# Designing a minibinder against the thioesterase YbgC

A lysine stands out at this site on YbgC, an acyl-CoA thioester hydrolase from Alphaproteobacteria. Its long, charged side chain sits beside a pair of valines, on a strand whose backbone is available for pairing.

Target sequence: MQRSGFRFFFPFRVRYSEIDGQRVVFNAHYLTYYDVTITEYFRALGFDQYEDAKQTGEDFHVVKSTVEYKAPILFDQEIEVGCRVGKLGNSSMTFELAIYLKGGDQALATGEVIWVNTNQATHRPARVPDHIRKLISDREGREVS

Starting 78-residue binder: DWSIKLTIEYDNFDDDDDDDLLDDRDYKATVIISKNGDKREITYNLRVDDGGHIVYEDSGDFSRFFFLLFLQFFLRFR

Co-folded model of the target and the binder:
């Protein structure tokens, strides 16, 4: 997955609480990097998930998370996480992510996270609203399907 | 030299069929470890109740220690 395929990046500096005894980022924490980056992806679009859920009675849930570990991430490194929406289904969004050293082109990890919009009262999948679809297509510079 | 791929998902999820109910608590974790084209796959299945307790599990090839790491993932993605 090439760095040039991403338009949005969120930066992190690796913290002491994120590493194991070998100063390597703990494998579970990669998923937190992805979750924070997705939140910031939407924040950059002016979308507030919490406020939107209060208005619609619908919210997104993670139904699948994938991490491919390619190289270790070390204490005190500066990394950037690229994030894009690769697919929009009827009720689902597929995020594609990759982790790079700041200024680097080699992915340290790649990932996929799938969100499904749901009705809070019924727990059934709900259609991804048109206003969200528009924010994504504007960000990605194309219609996403 | 190594690559590791971890997938955590609802066991009944079909990303082409958005009519599935999301109240099911059956989860599957799949770990694929690859070196020079050789692959090994490890699958772990569990069911979690409304309070976050495991009520069924199939640890397969997983050690007890690796299961604890997997459980921590579930607690964060509820």
């Amino acid at each position: 997955m090439q760095r040039s395929g991403f338009r949005f990046f969120f930066p992190f500096r690796v913290r002491y609480s994120e590493i194991d005894g070998q100063r390597v980022v703990f494998n579970a924490h990669y998923l937190t990097y992805y979750d924070v980056t997705i939140t910031e992806y939407f924040r950059a679009l002016g979308f507030d998930q919490y406020e939107d859920a209060k208005q619609t009675g619908e919210d997104f849930h993670v139904v699948k998370s994938t991490v491919e570990y390619k190289a270790p991430i070390l204490f005190d490194q500066e990394i950037e996480v690229g994030c894009r929406v690769g697919k929009l289904g009827n009720s689902s969004m597929t995020f594609e992510l990759a982790i790079y050293l700041k200024g680097g082109d080699q992915a340290l990890a790649t990932g996929e996270v799938i969100w499904v919009n749901t009705n809070q009262a019924t727990h059934r999948p709900a259609r991804v609203p048109d206003h969200i679809r528009k924010l994504i297509s504007d960000r990605e510079g194309r219609e996403v399907s | 030299d190594w690559s590791i791929k971890l997938t955590i998902e609802y066991d009944n999820f079909d990303d082409d069929d958005d009519d599935d109910l999301l109240d099911d608590r059956d989860y599957k974790a799949t770990v694929i470890i690859s070196k020079n084209g050789d692959k090994r796959e490890i699958t772990y299945n569990l069911r979690v109740d409304d309070g976050g307790h495991i009520v069924y599990e199939d640890s397969g090839d997983f050690s007890r220690f690796f299961f604890l790491l997997f459980l921590q993932f579930f607690l964060r993605f509820r």

All structures and binding outcomes described here came from computation, and none was measured.

The binder's first strand initially paired with that target strand: binder Ile4, Leu6, Ile8 and Tyr10 made backbone hydrogen bonds with target Tyr69, Val67, Ser65 and Val63, respectively. Binder Glu9 formed a salt bridge with the lysine, target Lys64. In the following loop, binder Phe13 covered target Val63, Ile114 and Val116, while the binder's second helix met target Ala28 and Leu31.

Below, residues belong to the binder unless marked as the target's.

## Variant 1

The loop replacements p.Asp15Ala and p.Leu21Trp left predicted binding about unchanged. Asp15 had only grazed target Lys87 and Ser92, whereas alanine rested on target Pro125. Position 21 exchanged target Arg124 for His123. These trades apparently offered little, and the starting design remained the current lead.

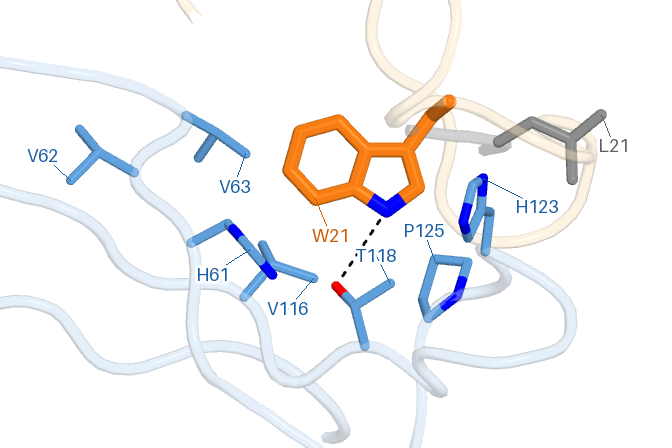
p.Leu21Trp near target His123 and Pro125, with the old side chain gray, the new one orange and target residues blue. Throughout, dashed lines are the polar contacts of just the one model drawn; the description keeps to bonds found in a majority of the models.

## Variant 2

Combining p.Leu6Asp and p.Leu21Tyr caused a large predicted loss. The binder could no longer be placed reliably, leaving no new contacts to interpret. Leu6 had paired with target Val67, and aspartate, charged and poorly suited to strands, may have disrupted that pairing. The loop replacement could also have contributed.

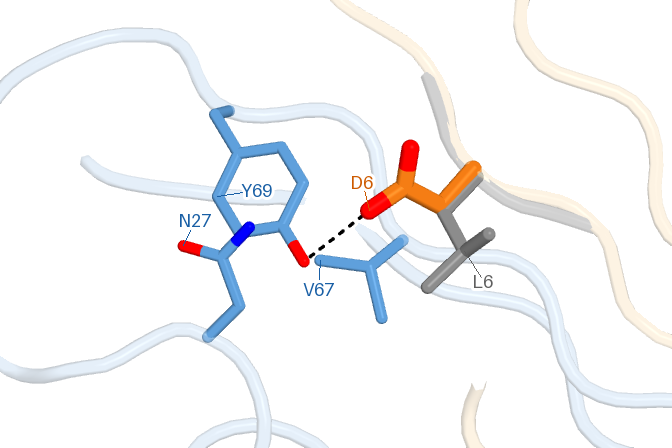
p.Leu6Asp, shown with target Asn27, Val67 and Tyr69.

## Variant 3

With p.Asp20Leu and p.Leu22Tyr, the modelled interaction got stronger, and both were carried forward. Position 20 stayed at the fringe of target Pro125. Leu22 had touched target Thr118 and bonded to the backbone of target His123; tyrosine instead lay against target Val63 and Val116, a plausible seat for a ring.

The binder also shifted, bringing Ser3 into a hydrogen bond with target Glu68 and Asp15 into a salt bridge with target Lys64. The benefit may therefore have been spread across the interface.

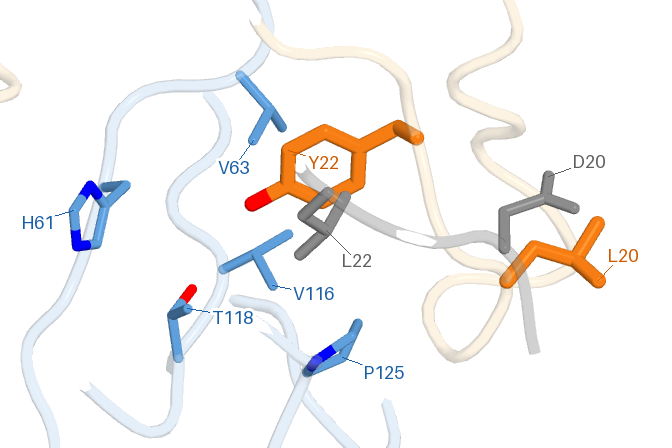
p.Leu22Tyr and p.Asp20Leu near target Val63, Val116 and Pro125, with the old binder overlaid on the new pose.

## Variant 4

The pair p.Tyr22Leu and p.Arg76Lys underperformed the current lead in silico. Leu22 recovered its earlier contacts but left target Val63. In the helix, Arg76 had formed a salt bridge with target Asp35, whereas lysine merely brushed target Gln22, despite keeping the charge. Asp15 also switched from target Lys64 to Lys87. Either replacement could have been responsible.

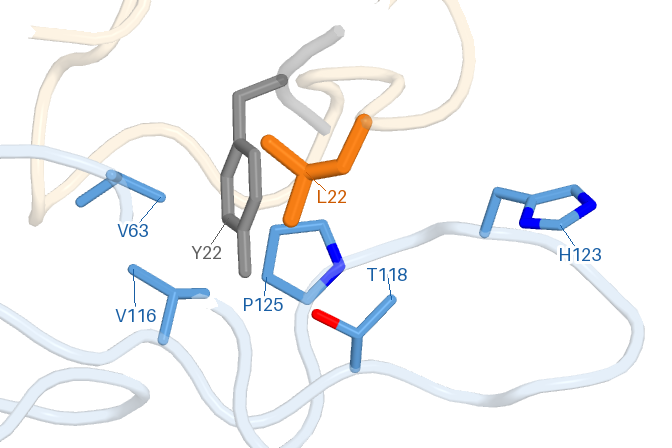
p.Tyr22Leu near target Val116, Thr118 and His123, with the old binder overlaid on the new pose.

## Variant 5

A predicted gain followed p.Glu9Gln and p.Phe73Gln, and both joined the current lead. On the strand, Gln9 stayed against target Lys64 without the salt bridge. In the helix, Phe73 had by now been lying on target Val62, Lys64 and Ser65; glutamine met target Ala28 and Leu31 and hydrogen-bonded to target Thr32. An amide may suit that partly polar spot.

Elsewhere, Leu6 reached target Tyr69, Asp16 bridged to target Lys87 and the Phe66 backbone bonded to target Asn27, although Tyr22 left target Val116.

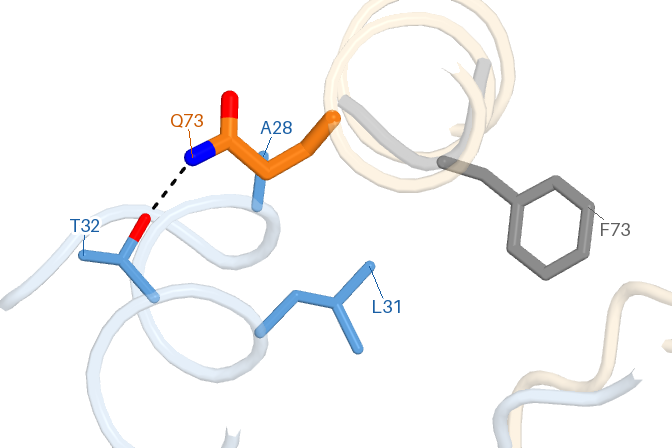
p.Phe73Gln beside target Ala28, Leu31 and Thr32, with the old binder overlaid on the new pose.

## Variant 6

The predicted effect of p.Asp18Glu and p.Leu69Asp was positive, so both were kept. Like aspartate, Glu18 hydrogen-bonded to the target's Asn90 and Ser91 backbone and to its Ser92, a good setting for a carboxylate. Helix position 69 remained marginal to target Asn27 and Ala28.

Ser3 gained target Lys70, and Asp15 escaped the like charge of target Glu112, while Asp16 lost its salt bridge. Glutamate's longer reach may have relaxed the loop, but the contacts did not clearly explain the gain.

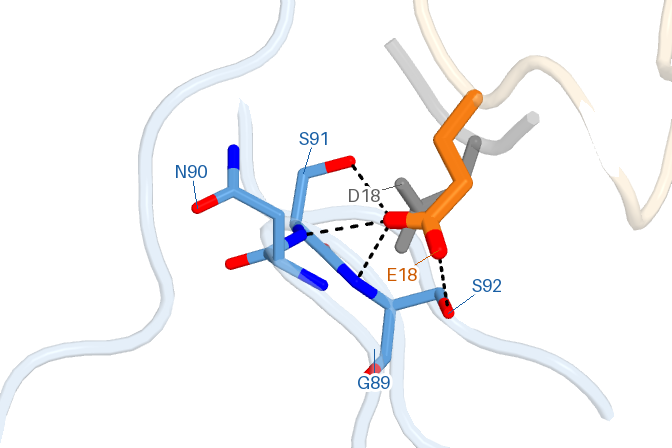
p.Asp18Glu beside target Gly89, Asn90, Ser91 and Ser92.

## Variant 7

After p.Asp15Ile and p.Phe70Lys, the modelled interaction got weaker. Ile15 traded the salt bridge with target Lys64 for contact with target Ile114. Helix residue Phe70 had covered target Leu31 and Val67, but lysine moved to target Phe26. Losing either the charge pair or the hydrophobic cover could explain the result.

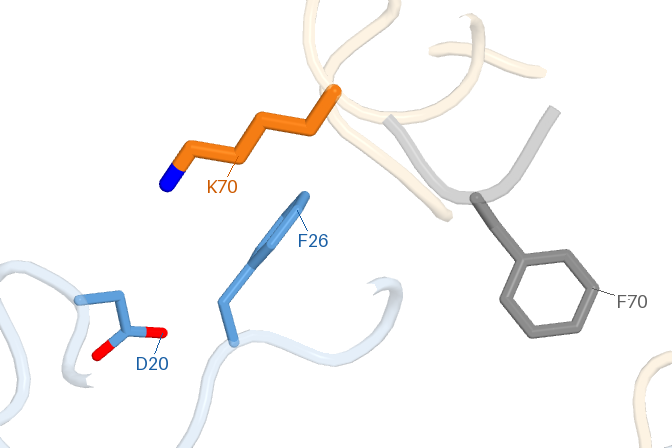
p.Phe70Lys with target Asp20 and Phe26, the old binder overlaid on the new pose.

## Variant 8

Together, p.Asp15Glu and p.Gln73Ile were expected to hurt binding. Glu15 kept the bridge to target Lys64 but came close to target Glu112, where repulsion was likely. Ile73 retained contact with target Ala28 and Leu31, yet its side chain could not hydrogen-bond to target Thr32.

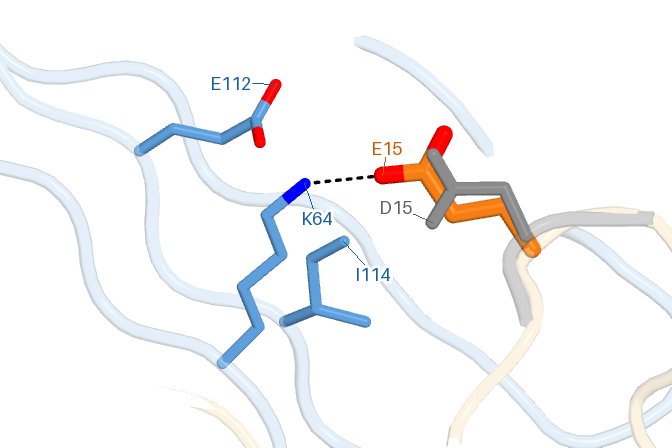
p.Asp15Glu among target Lys64, Glu112 and Ile114.

## Variant 9

Introducing p.Tyr10Arg and p.Asp19Phe gave a predicted loss. Arg10 preserved the pairing and contact with target Val63. Position 19, previously just within reach of target Pro125, now rested on target Val116. However, Phe13 and Asp15 lost their interactions with target Lys64, suggesting that accommodating the new ring disturbed the loop.

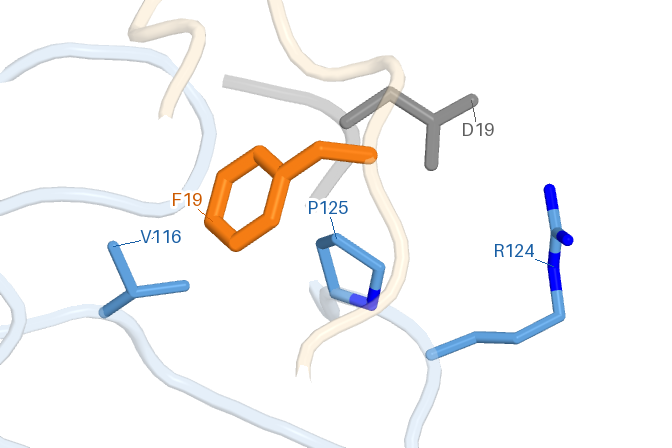
p.Asp19Phe near target Val116, Arg124 and Pro125.

## Variant 10

The variant with p.Tyr10Phe and p.Phe74Ile underperformed in silico. Phe10 engaged target Val63 just as tyrosine had. Phe74 had reached from the helix across target Val62 through Ser65, whereas isoleucine met target Leu31, and Phe70 lost target Val67. The smaller, branched side chain probably filled the space between helix and strand less well.

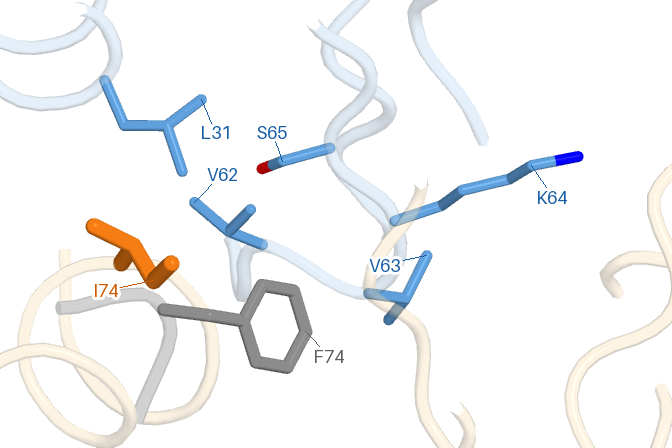
p.Phe74Ile with target Leu31 and Val62 through Ser65.

## Variant 11

The strand replacements p.Lys5Arg and p.Tyr10Arg made no appreciable predicted difference and were not kept. Arg5 retained lysine's contacts with target Thr66 and Glu68, adding a salt bridge to the latter. Arg10 again held target Val63, which pointed toward position 19 as the likelier problem in variant 9.

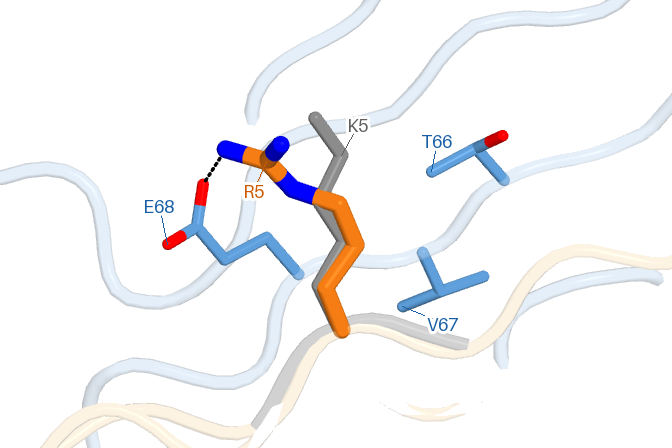
p.Lys5Arg beside target Thr66, Val67 and Glu68.

## Variant 12

Pairing p.Lys5Arg with p.Phe13Tyr was about neutral in silico, leaving the current lead in place. Tyr13 matched phenylalanine's contacts with target Val63, Lys64 and Ile114. The Arg5 bridge to target Glu68 reappeared without evident benefit, perhaps because water competes well for surface charges.

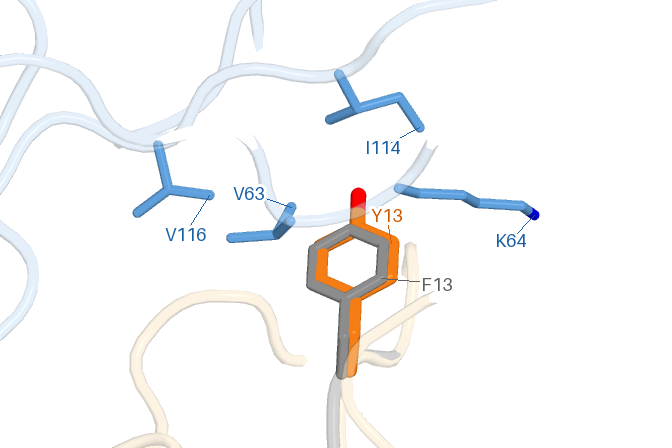
p.Phe13Tyr near target Val63, Lys64 and Ile114.

## Variant 13

With p.Phe13Leu and p.Phe77Leu, the modelled interaction held roughly steady, and neither was adopted. Leu13 kept target Val63 and Lys64 but lost target Ile114. In the helix, Leu77 kept target Leu31 and Asp35 but lost target Thr32. Smaller hydrophobic groups seemed adequate, though the contacts did not explain why the accompanying loss of the Asp15 salt bridge was tolerated.

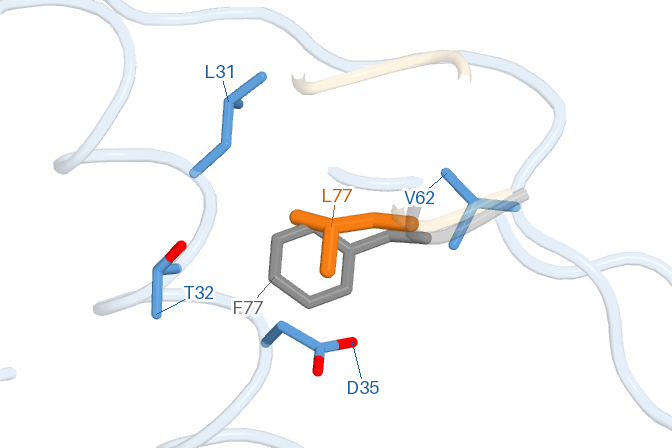
p.Phe77Leu near target Leu31, Thr32 and Asp35.

## Variant 14

For p.Phe70Lys and p.Arg78Leu, the predicted effect was negative. Lys70 abandoned target Leu31 and Val67 and only skimmed target Asn27. The terminal Leu78 settled on target Val62 through Lys64, where arginine had made little contact. Taken with variant 7, this suggested that removing Phe70 cost more than the new contacts returned.

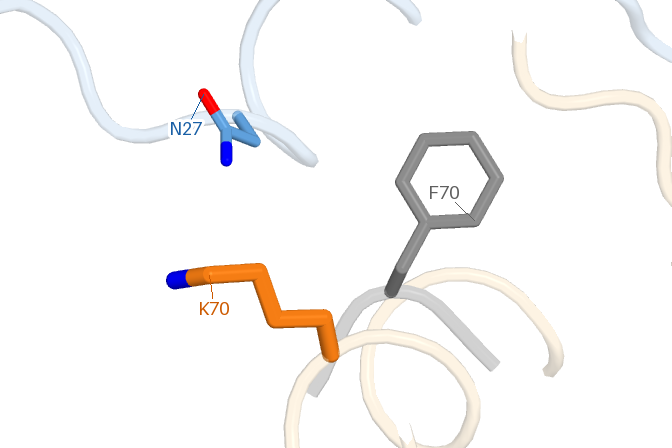
p.Phe70Lys near target Asn27, with the old binder overlaid on the new pose.

## Variant 15

Making p.Ser3Asn and p.Lys5Gln weakened the modelled interaction. Asn3 lost serine's hydrogen bond to target Glu68 and its contact with target Lys70. Gln5 kept target Thr66 but also let go of target Glu68. This end of the strand thus lost a hydrogen bond and a positive charge beside the same acid, a plausible cause.

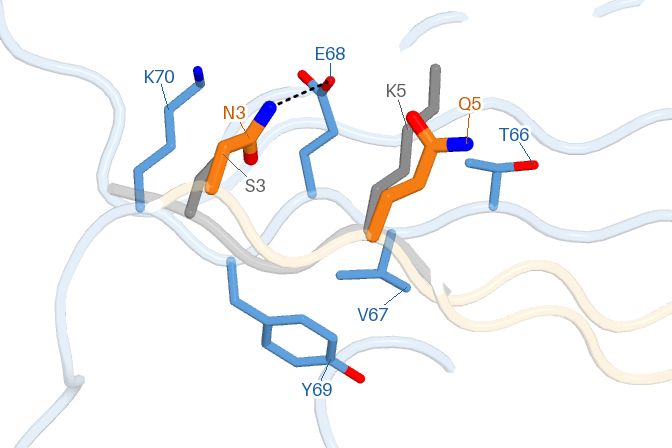
p.Lys5Gln and p.Ser3Asn along target Thr66 through Lys70.

## Variant 16

The combination of p.Gln9Val and p.Phe70Trp underperformed by a wide margin in silico. Val9 still touched target Lys64, but Trp70 left target Leu31 and Val67 for target Phe26 and Ala28. The binder shifted, and Ser3, Leu6 and Phe13 each lost contact with a partner. Tryptophan may have been too bulky, although it was not tested alone.

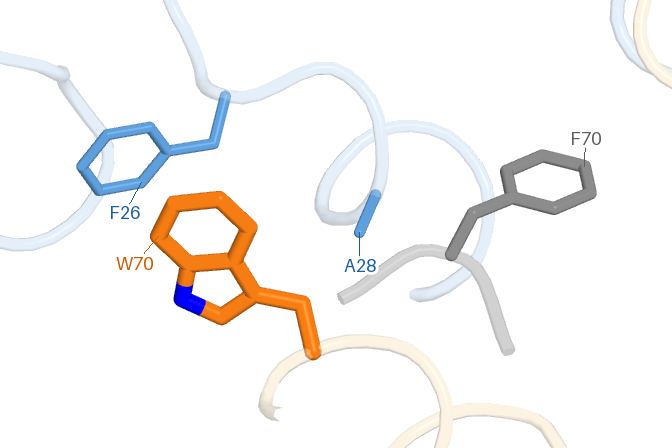
p.Phe70Trp near target Phe26 and Ala28, with the old binder overlaid on the new pose.

## Variant 17

The replacements p.Lys5Gly and p.Phe66Leu were expected to hurt. Loop residue 66 kept its backbone hydrogen bond to target Asn27. Glycine gave up lysine's close contacts with target Thr66 and Glu68, and its flexibility may also have loosened the strand.

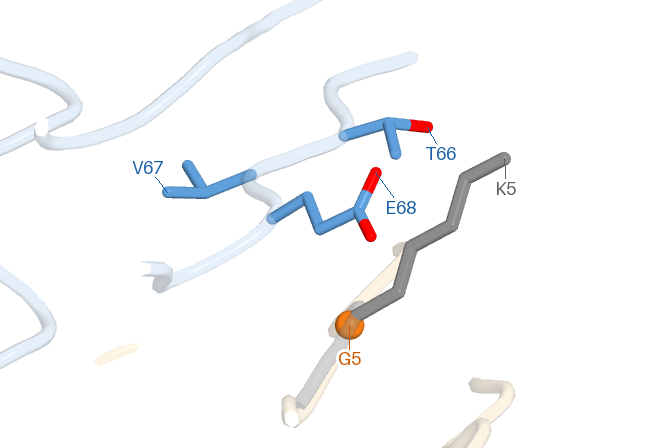
p.Lys5Gly opposite target Thr66, Val67 and Glu68.

## Variant 18

With p.Glu18Asn and p.Phe74Tyr, the modelled interaction got much weaker. Shorter and neutral, Asn18 lost the hydrogen bonds to target Asn90 through Ser92. Tyr74 touched target Leu31 and hydrogen-bonded to target Ser65, but left target Val62 through Lys64, while Gln73 lost its bond to target Thr32. Both the loop and the helix appeared to suffer.

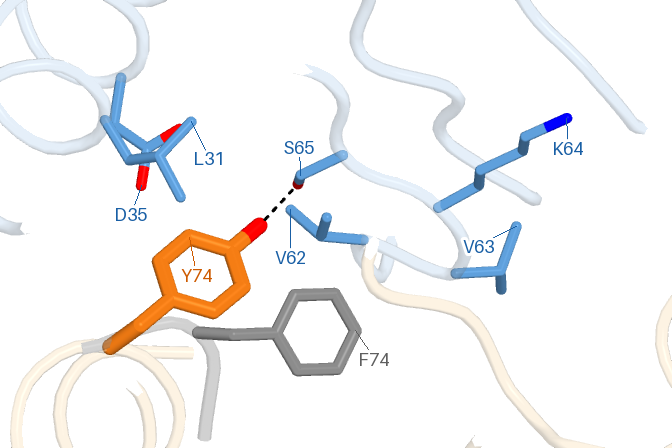
p.Phe74Tyr with target Leu31, Asp35 and Val62 through Ser65.

## Variant 19

Placing p.Leu6Asn and p.Ile8Arg in the first strand produced a large predicted loss, with no dependable bound arrangement. Leu6 and Ile8 had paired with target Val67 and Ser65, and Leu6 had also leaned on target Tyr69. As in variant 2, the backbone pairing may have needed support from hydrophobic side chains.

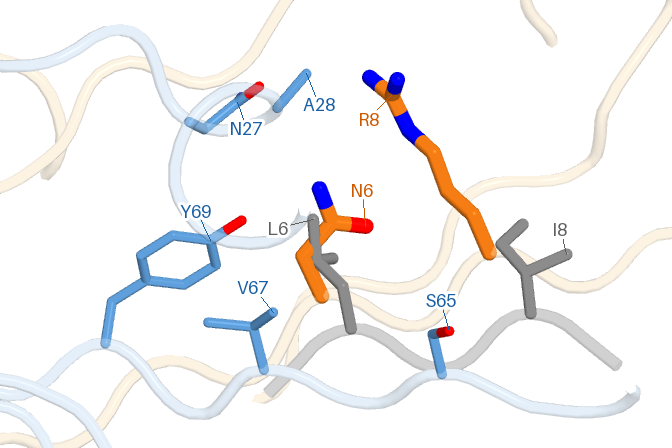
p.Leu6Asn and p.Ile8Arg, shown with target Ser65, Val67 and Tyr69.

## The resulting design and the target's preferences

Variant 6 was the best overall, with a confidently modelled interface and a large predicted gain over the start. It carried p.Glu9Gln, p.Asp18Glu, p.Asp20Leu, p.Leu22Tyr, p.Leu69Asp and p.Phe73Gln.

Final sequence: DWSIKLTIQYDNFDDDDEDLLYDDRDYKATVIISKNGDKREITYNLRVDDGGHIVYEDSGDFSRFFFLDFLQQFLRFR

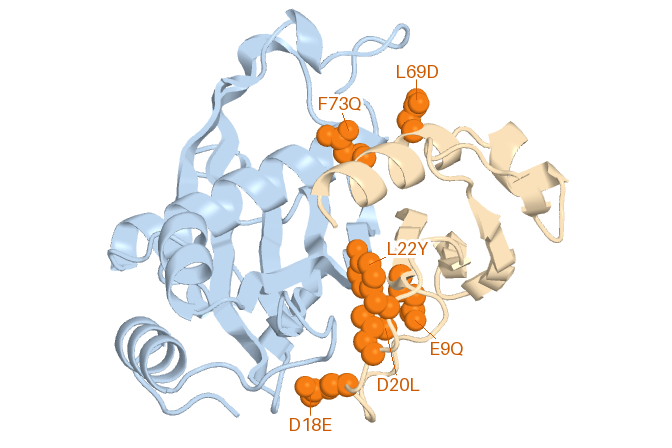
The final complex, with the target pale blue, the binder pale orange and side chains that differ from the start as orange spheres.

Because replacements came in pairs, preferences at single positions remained inferences. Above all, the predictions favored a strand paired along target Val63 through Tyr69, with hydrophobic Leu6 and Ile8. Serine at 3 and lysine or arginine at 5 suited target Glu68. Position 10 tolerated a different side chain, and position 9 did not need a charge opposite target Lys64.

In the loop, they favored a hydrophobic or aromatic residue at 13, a short acid at 15 near target Lys64, and glutamate at 18 against target Asn90 through Ser92. In the helix, they favored phenylalanine at 70 and 74, glutamine at 73 for target Thr32, and phenylalanine or leucine at 77.

The changes to avoid, according to the predictions, were polar or charged residues at 6 and 8, glycine at 5, a longer acid approaching target Glu112, loss of the carboxylate at 18, and changes in the size or polarity of the rings at 70 and 74.